The target is a nucleotidyltransferase from Bacteroidota.

Target sequence: MSYIDSHIDSINALCIKYNVNSLHVFGSAVTDRFNEDSDIDFLVVFESPVKYDYFNNYFDFKYALEDLLKRNIDLVEMKSIRNKYFLNEVNATKRKIYGN

Starting antibody Fv, numbered sequentially along each chain: VH: EVQLVQSGAEVKKPGASVKVSCKASGYTFTNAFIHWVRQAPGQGLEWIGGIRTNIGEAFYRRKFQGRVTMTADTSTSTVYMELSSLRSEDTAVYYCAREGRGLGLAFAYWGQGTLVTVSS VL: DVQVTQSPSSLSASVGDRVTITCRSSQSLELPPGRNKLSWYLHKPGKAPQLLIYEASKRASGVPDRFSGSGSGTDFTLTISSLQPEDFATYYCQQTYRAPLTFGQGTKVEIK

A model of the two together, with the target as the first chain:
């Protein structure tokens, strides 16, 4: 969390740039297990894709976060989650970064 | 591990449609797309488009826009590509493919291919 | 759209030869900096394509070390250090920087 918090203004700028409605962090990044080798898991909701190229927007955002945070990013969309056990883990650990 | 198994060969007349299936087995990565690539006889590989299976968001190469539709059935882990208004130049082997995790969208997993022949 | 162009279109070689194939992109494939979104595939008739190299220089799992990739930005090279009988195939580069995820036209490596 402190590593993510130190980049919060830059993360918020990327969210604005890439049509993000809300962003949460979850998984190991919100635990004491987080280290320099850890991936970061983000839970994202994008604005409706009527006004932007969904596919390229998704990957441009992902790659921008990887550049900013110097590690691999798993960018999971809320509505793509089908597994109840995974959803429970996400809800138990998620913390808001951006949006309402 | 991801495995992609496609439907069998099809023979179609010009003007018809074809619907090719691609069934995924093994673990499904929530962040992955299924892509479609074709190869016409004597030609190279051509990316057609892709779909994010769990939410149904698709993107198509412009030349196929209006003729191609990709859909997903999450209950059977199957993606479909339908190509309409077939022409003889649509004769090709059609592949589904999926990125490997952390490989920069490189296609690590491929279906076996489906030959679609369009002839009068 | 991002275009990638391979050279040569075909070549003839013998077992044991060193083979190089180039791929040139119409724009830089670096995203983020230091990571180049270019892949190389091997394709034989009747078989699915096989990933050889991802992110310009990284070998995919199970790929022999005679295959190597290099380059950055717009200029990339696939090298086969000592050609084996199973390496006679068509090779494709692909940019994965931005959709449409375009392939090069292919390089056919034939037995001399």
């Amino acid at each position: 969390m402190s590593y993510i918090d130190s980049h919060i203004d830059s993360i918020n700028a990327l969210c604005i740039k890439y049509n993000v409605n809300s962003l949460h962090v979850f998984g190991s990044a919100v635990t004491d297990r987080f280290n320099e080798d850890s991936d970061i898991d983000f839970l994202v909701v994008f604005e409706s894709p009527v006004k932007y190229d969904y596919f390229n927007n998704y990957f441009d955002f992902k790659y921008a976060l990887e550049d900013l945070l110097k590690r691999n990013i798993d960018l999971v969309e809320m509505k793509s989650i089908r597994n109840k056990y995974f959803l429970n883990e996400v809800n138990a650990t998620k913390r808001k970064i951006y949006g309402n | 591990e991801v495995q992609l198994v496609q439907s069998g060969a099809e023979v179609k007349k010009p003007g018809a449609s074809v619907k090719v299936s691609c069934k995924a087995s093994g673990y499904t990565f929530t962040n992955a797309f299924i892509h479609w690539v074709r190869q016409a006889p004597g030609q190279g590989l051509e990316w057609i488009g892709g779909i994010r299976t769990n939410i149904g968001e698709a993107f198509y190469r412009r030349k196929f826009q209006g003729r191609v539709t990709m859909t997903a059935d999450t209950s059977t882990s199957t993606v479909y590509m339908e190509l309409s208004s077939l022409r003889s130049e649509d004769t090709a082997v059609y592949y589904c493919a999926r990125e490997g995790r952390g490989l920069g969208l490189a296609f690590a997993y491929w279906g076996q291919g489906t030959l679609v022949t369009v002839s009068s | 759209d991002v275009q990638v162009t391979q050279s040569p279109s075909s070549l003839s070689a013998s077992v044991g030869d060193r083979v190089t194939i180039t791929c040139r992109s119409s724009q830089s494939l670096e995203l983020p900096p230091g990571r180049n979104k270019l892949s190389w595939y091997l394709h034989k008739p009747g078989k699915a394509p096989q990933l050889l190299i991802y992110e310009a220089s990284k070998r995919a799992s199970g790929v022999p070390d005679r295959f190597s990739g290099s380059g950055s930005g717009t200029d990339f090279t696939l090298t086969i250090s000592s050609l084996q009988p199973e390496d006679f195939a068509t090779y494709y580069c692909q940019q994965t920087y931005r959709a449409p995820l375009t392939f090069g036209q292919g390089t056919k490596v034939e037995i001399k």

Every structure and outcome we discuss is a computed prediction, untested by experiment.

## Trial 1: VL 33 and 99

We begin with VL proline 33 to leucine and VL alanine 99 to leucine, and the pair ranks about level with our starting parent sequence. Leu33 rests against target Asp67, but neighbouring VL Pro32 lets go of it. Leu99 adds packing against target Asn56, while VH His35 loses target Phe55. Gains and losses may cancel, and we keep neither substitution.

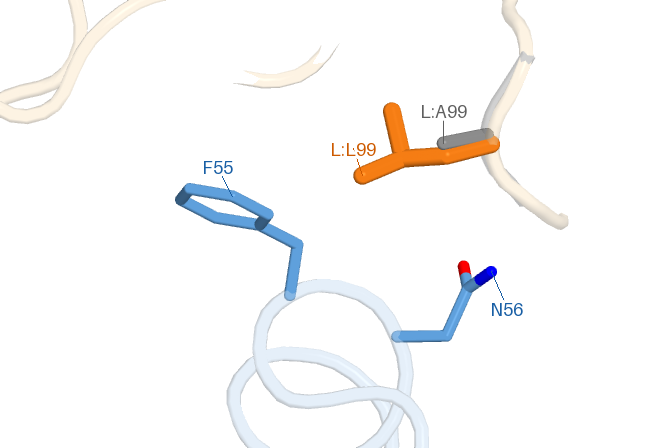
VL alanine 99 to leucine beside target Phe55 and Asn56, with the old side chain gray, the new orange and the target blue. Only one of the repeated predictions is pictured each time, with dashes for its possible hydrogen bonds; a bond that most other predictions lack is treated as absent in the text.

## Trial 2: VH 101

Changing VH arginine 101 to glutamine has a roughly neutral predicted effect. Arginine forms salt bridges with target Asp39 and Asp74, whereas glutamine makes no lasting contact. Those bridges apparently contribute little, perhaps because water competes for the charges. The parent sequence stays.

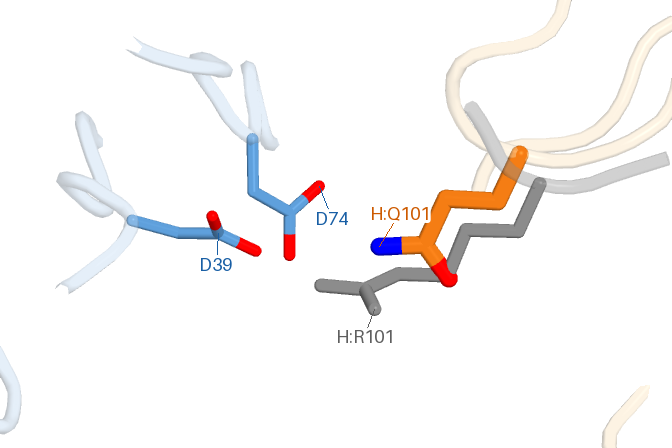
VH arginine 101 to glutamine, with target Asp39 and Asp74.

## Trial 3: VL 98

Now another arginine: VL arginine 98 to tyrosine ranks far worse. This one lies against target Asn56 and pairs with target Asp60. With tyrosine, the antibody cannot be placed reliably, so we can only suspect that the lost charge or the rigid ring is responsible.

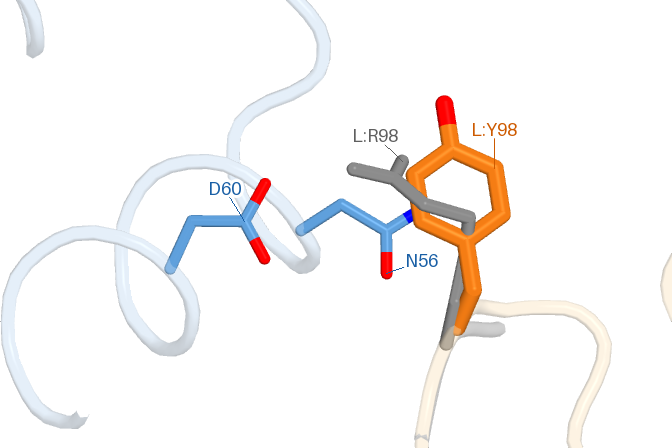
VL arginine 98 to tyrosine, overlaid on the parent's pose with target Asn56 and Asp60.

## Trial 4: VL 33 and 101

For VL proline 33 to serine with VL leucine 101 to aspartate, the predicted effect is negative. Serine gains a hydrogen bond to target Asp67, but aspartate gives up leucine's contact with target Phe55. A charge near that oily ring is a plausible cause, although we cannot separate the substitutions.

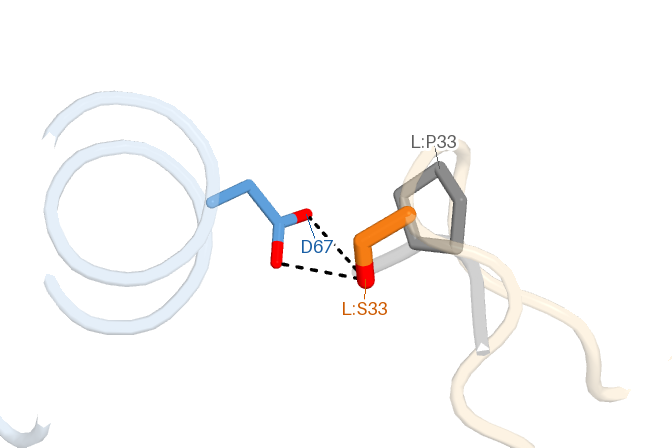
VL proline 33 to serine, with target Asp67.

## Trial 5: VH 35

VH histidine 35 to aspartate ranks much worse. Histidine sits against target Phe55, and the variant yields no trustworthy complex. A carboxylate is costly to strip of water, so it probably makes a poor neighbour for this ring.

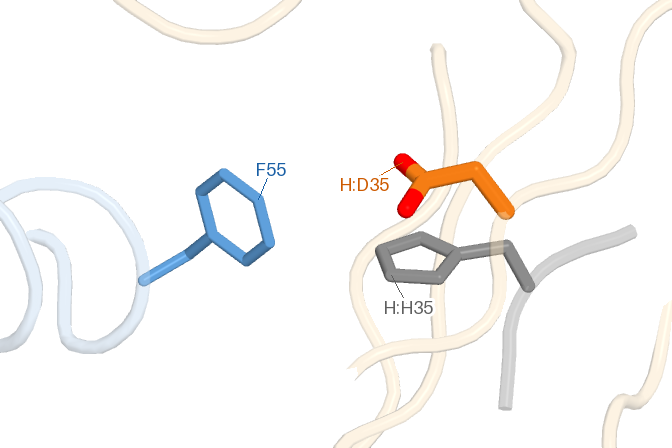
VH histidine 35 to aspartate, with target Phe55.

## Trial 6: VH 104

With VH glycine 104 to alanine, the ranking hardly moves. Either residue in this CDR-H3 position only grazes target Tyr63, so the added methyl seems to find little to do. We still hold the starting sequence.

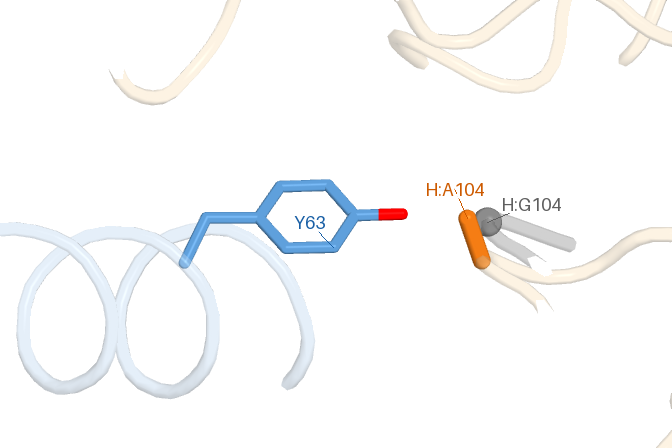
VH glycine 104 to alanine, with target Tyr63.

## Trial 7: VH 54 and VL 32

Together, VH asparagine 54 to glycine and VL proline 32 to phenylalanine rank better, and both enter the parent sequence. Where proline meets only target Asp67, phenylalanine spreads along the target helix over Tyr63, Ala64 and Asp67. Glycine surrenders asparagine's contacts with target Ser80 but keeps the backbone hydrogen bond to target Arg82.

Elsewhere, VH Trp47, a framework residue, reaches target Phe55, VH Glu99 meets target Phe59, and the VH Leu105 backbone hydrogen-bonds to target Tyr63. Broader packing may explain the gain, but neither substitution can claim it alone.

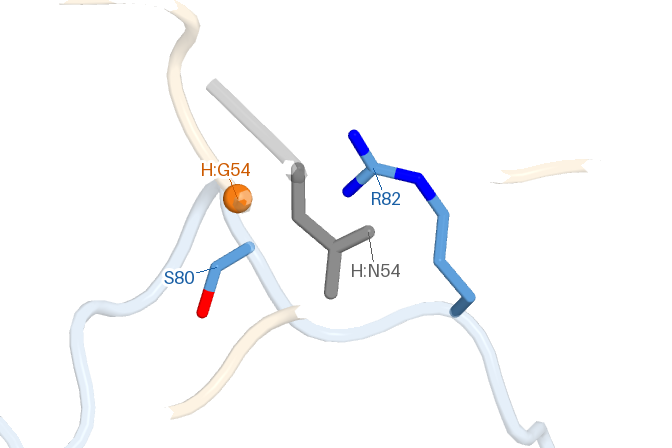
VH asparagine 54 to glycine, with target Ser80 and Arg82.

## Trial 8: VL 101

VL leucine 101 to isoleucine ranks worse than our new parent sequence. Both isomers touch target Phe55, but with isoleucine VH Trp47 no longer does. So shape, as well as hydrophobicity, appears to matter here.

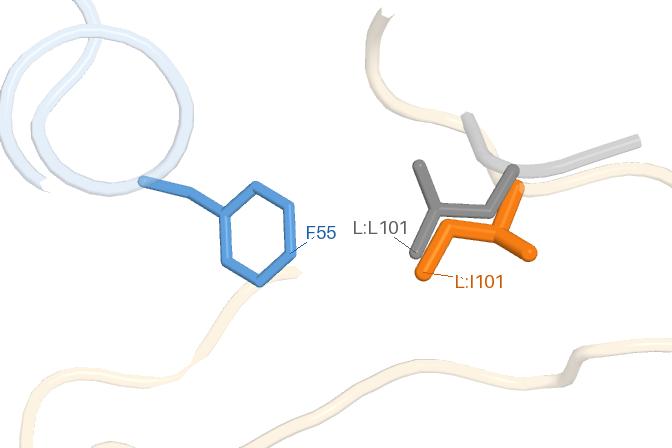
VL leucine 101 to isoleucine, with target Phe55.

## Trial 9: VH 58

The predicted effect of VH alanine 58 to threonine is positive, and we carry it forward. Neither residue holds a contact with the target, but next door VH Phe59 now leans on target Asp53. The benefit may be indirect, with threonine helping to position its neighbour.

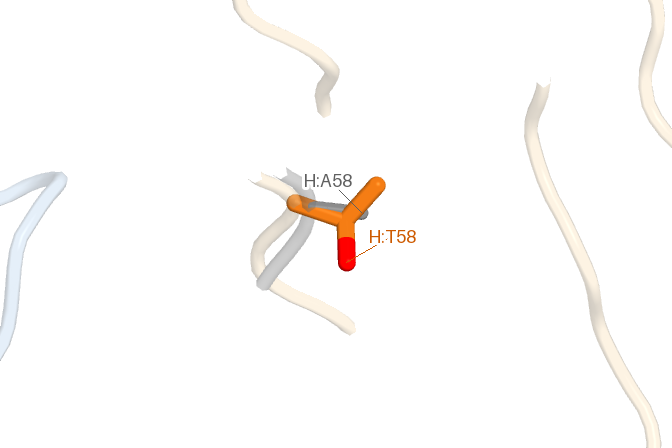
VH alanine 58 to threonine, with no target residue near enough to draw.

## Trial 10: VL 99

Next, VL alanine 99 to serine ranks worse. Serine preserves the packing on target Phe55 and the backbone hydrogen bond to target Asn56, yet VH Trp47 leaves that ring. Since leucine is tolerated here in the first trial's pair, polarity is a likelier problem than size.

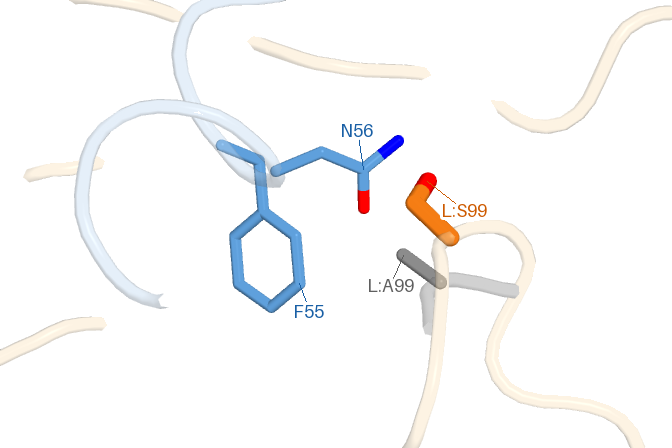
VL alanine 99 to serine, with target Phe55 and Asn56.

## Trial 11: VH 52

VH arginine 52 to tyrosine leaves the ranking essentially unchanged and is not kept. Both residues lie against target Tyr54 and Tyr58. Tyrosine replaces the salt bridge to target Glu77 with packing and a hydrogen bond to that residue's backbone, suggesting that the charge is dispensable.

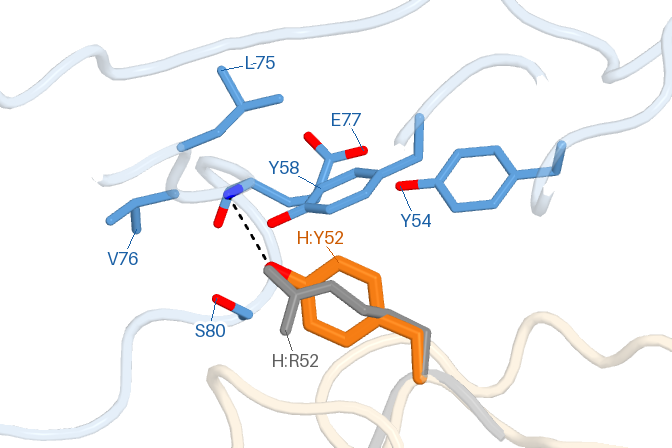
VH arginine 52 to tyrosine, with target residues including Tyr54, Tyr58 and Glu77.

## Trial 12: VL 37

We try VL lysine 37 to tryptophan, and it ranks about the same. The ring touches target Tyr63, as lysine does, while VL Leu101 slips off target Phe55. The extra bulk buys no evident advantage, and lysine stays.

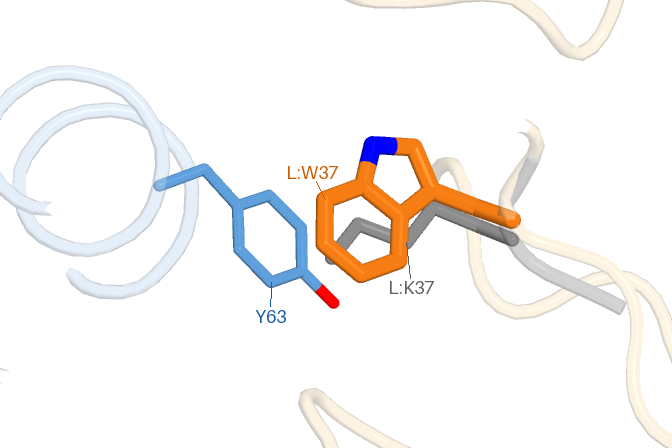
VL lysine 37 to tryptophan, with target Tyr63.

## Trial 13: VL 37 again

VL lysine 37 to leucine has a negative predicted effect. Contact with target Tyr63 survives, but VH Trp47 loses target Phe55 and VH Phe59 loses target Asp53. Perhaps leucine, lacking the reach of lysine or tryptophan, changes how the antibody sits.

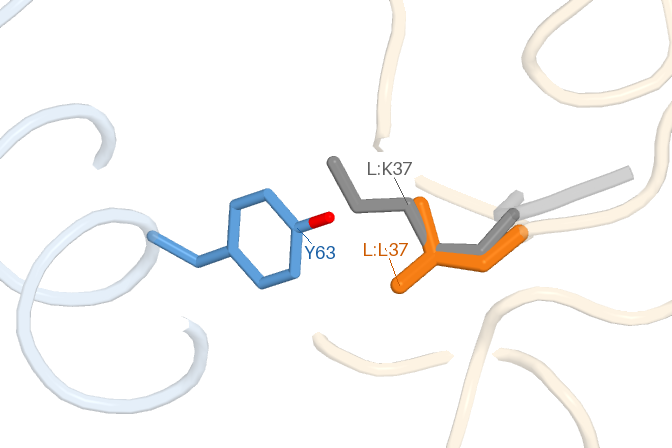
VL lysine 37 to leucine, with target Tyr63.

## Trial 14: VL 31

For VL leucine 31 to tyrosine, the predicted effect is about neutral. Tyrosine keeps target Tyr63 and adds a hydrogen bond to target Asp60. Among other shifts, however, VH Thr30 loses its hydrogen bond to target Ser80. This looks like an even trade, and we retain leucine.

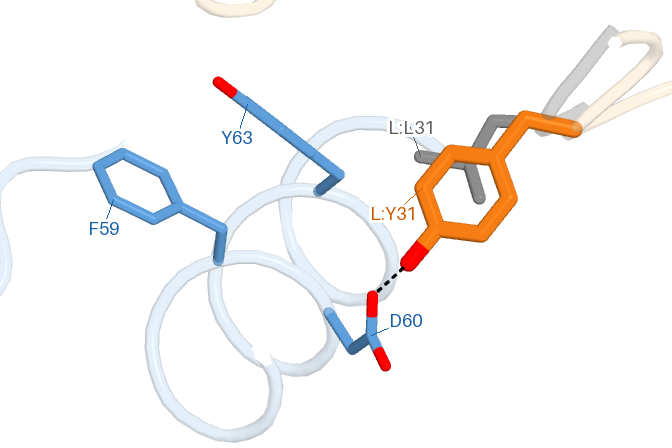
VL leucine 31 to tyrosine, with target Phe59, Asp60 and Tyr63.

## Trial 15: VH 31 and 54

Combining VH asparagine 31 to threonine with VH glycine 54 to isoleucine ranks far worse. VH residue 31 merely brushes target Val76 and Ser80 either way. Isoleucine presses on target Ser80 and loses the backbone hydrogen bond to target Arg82, while VH Trp47 parts from target Phe55. Crowding by isoleucine is a reasonable suspect, though it is not tested alone.

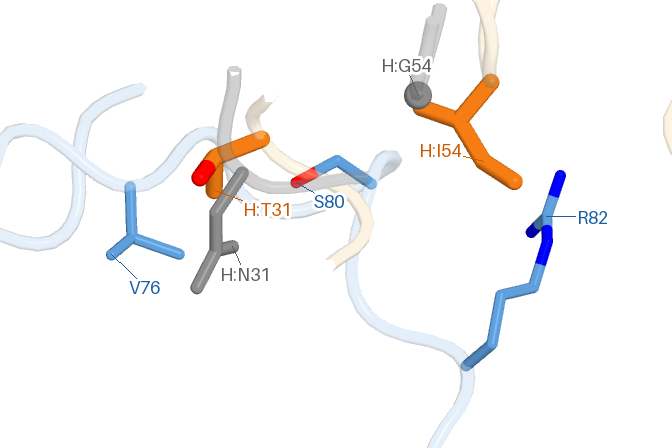
VH glycine 54 to isoleucine and asparagine 31 to threonine, with target Val76, Ser80 and Arg82.

## Trial 16: VH 104 and VL 32

VH glycine 104 to aspartate plus VL phenylalanine 32 to isoleucine ranks worse. Aspartate gains a salt bridge to target Lys62 but approaches the like charge of target Glu66. Isoleucine keeps target Asp67 while losing Tyr63 and Ala64, and packing around target Phe55 thins. Repulsion, reduced coverage or both could be responsible.

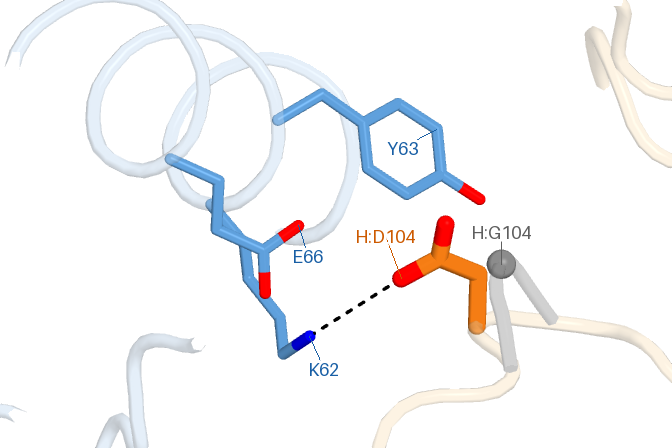
VH glycine 104 to aspartate, with target Lys62, Tyr63 and Glu66.

## Trial 17: VH 52

VH arginine 52 to histidine ranks better and joins the parent sequence. Histidine nestles against target Tyr54 and Glu77, giving up the salt bridge and the contact with target Tyr58. Meanwhile VH Asn31 settles on target Val76, and VH Ile55 on target Glu77. A ring more compact than arginine or tyrosine may let these loops fit more closely.

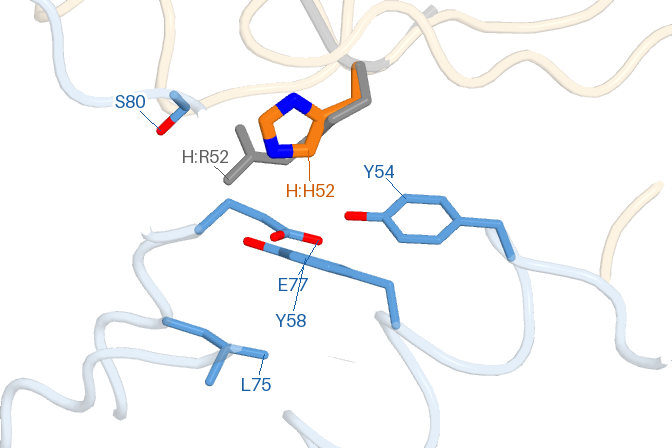
VH arginine 52 to histidine, with target residues including Tyr54, Tyr58 and Glu77.

## Trial 18: VH 54 and 101

With VH glycine 54 to leucine and VH arginine 101 to glycine, the predicted effect is strongly negative. Leucine meets target Ser80, which VH Thr30 releases, and the backbone bond to target Arg82 disappears. Glycine forfeits the salt bridge to target Asp39. Given trials 2 and 15, bulk at VH 54 is the likelier cause, although glycine could also loosen CDR-H3.

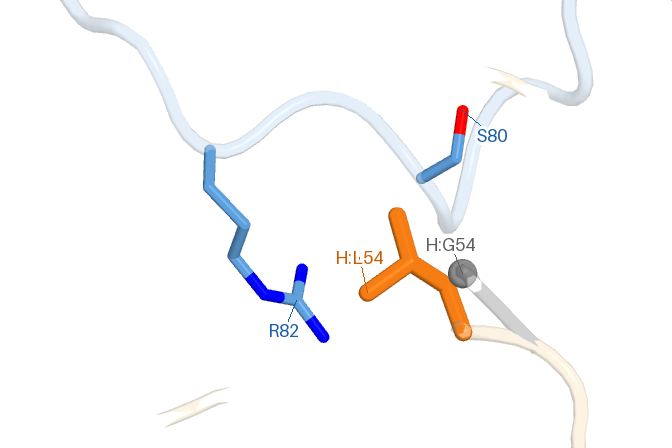
VH glycine 54 to leucine, with target Ser80 and Arg82.

## What the target wants

Our best design comes from trial 17 and ranks far better than the start, with a confidently predicted interface. It carries VH His52, Gly54 and Thr58, and VL Phe32.

Final sequence: VH: EVQLVQSGAEVKKPGASVKVSCKASGYTFTNAFIHWVRQAPGQGLEWIGGIHTGIGETFYRRKFQGRVTMTADTSTSTVYMELSSLRSEDTAVYYCAREGRGLGLAFAYWGQGTLVTVSS VL: DVQVTQSPSSLSASVGDRVTITCRSSQSLELFPGRNKLSWYLHKPGKAPQLLIYEASKRASGVPDRFSGSGSGTDFTLTISSLQPEDFATYYCQQTYRAPLTFGQGTKVEIK

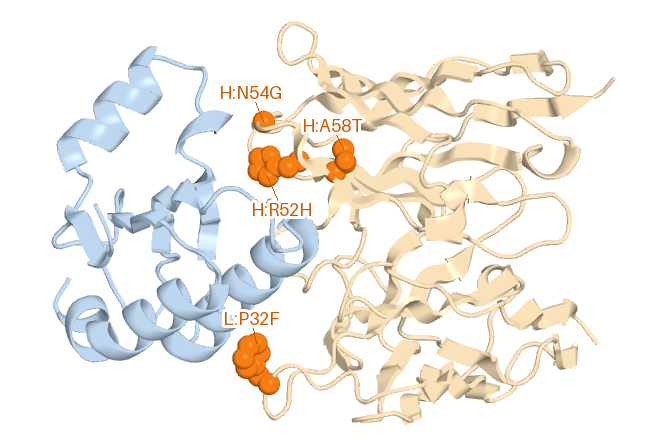
The final complex, with the target pale blue, the binder pale orange and substituted side chains as orange spheres.

So what do the predictions favor? First, snug, uncharged packing around target Phe55, from VH Phe33, His35, Trp47 and Phe59 and VL Ala99 and Leu101. Every variant seen to lose the VH Trp47 contact ranks worse.

Second, they favor covering the target helix around Tyr63, apparently with an aromatic ring at VL 32 and a long side chain at VL 37, while VL Arg98 pairs with target Asp60. Third, in CDR-H2, they favor compact histidine at VH 52, threonine at VH 58 and probably glycine at VH 54. The salt bridges from VH 52 and 101 look optional.

Finally, the predictions steer us away from aspartate or serine beside target Phe55, isoleucine at VL 101, leucine at VL 37, tyrosine at VL 98 and bulky aliphatic side chains at VH 54.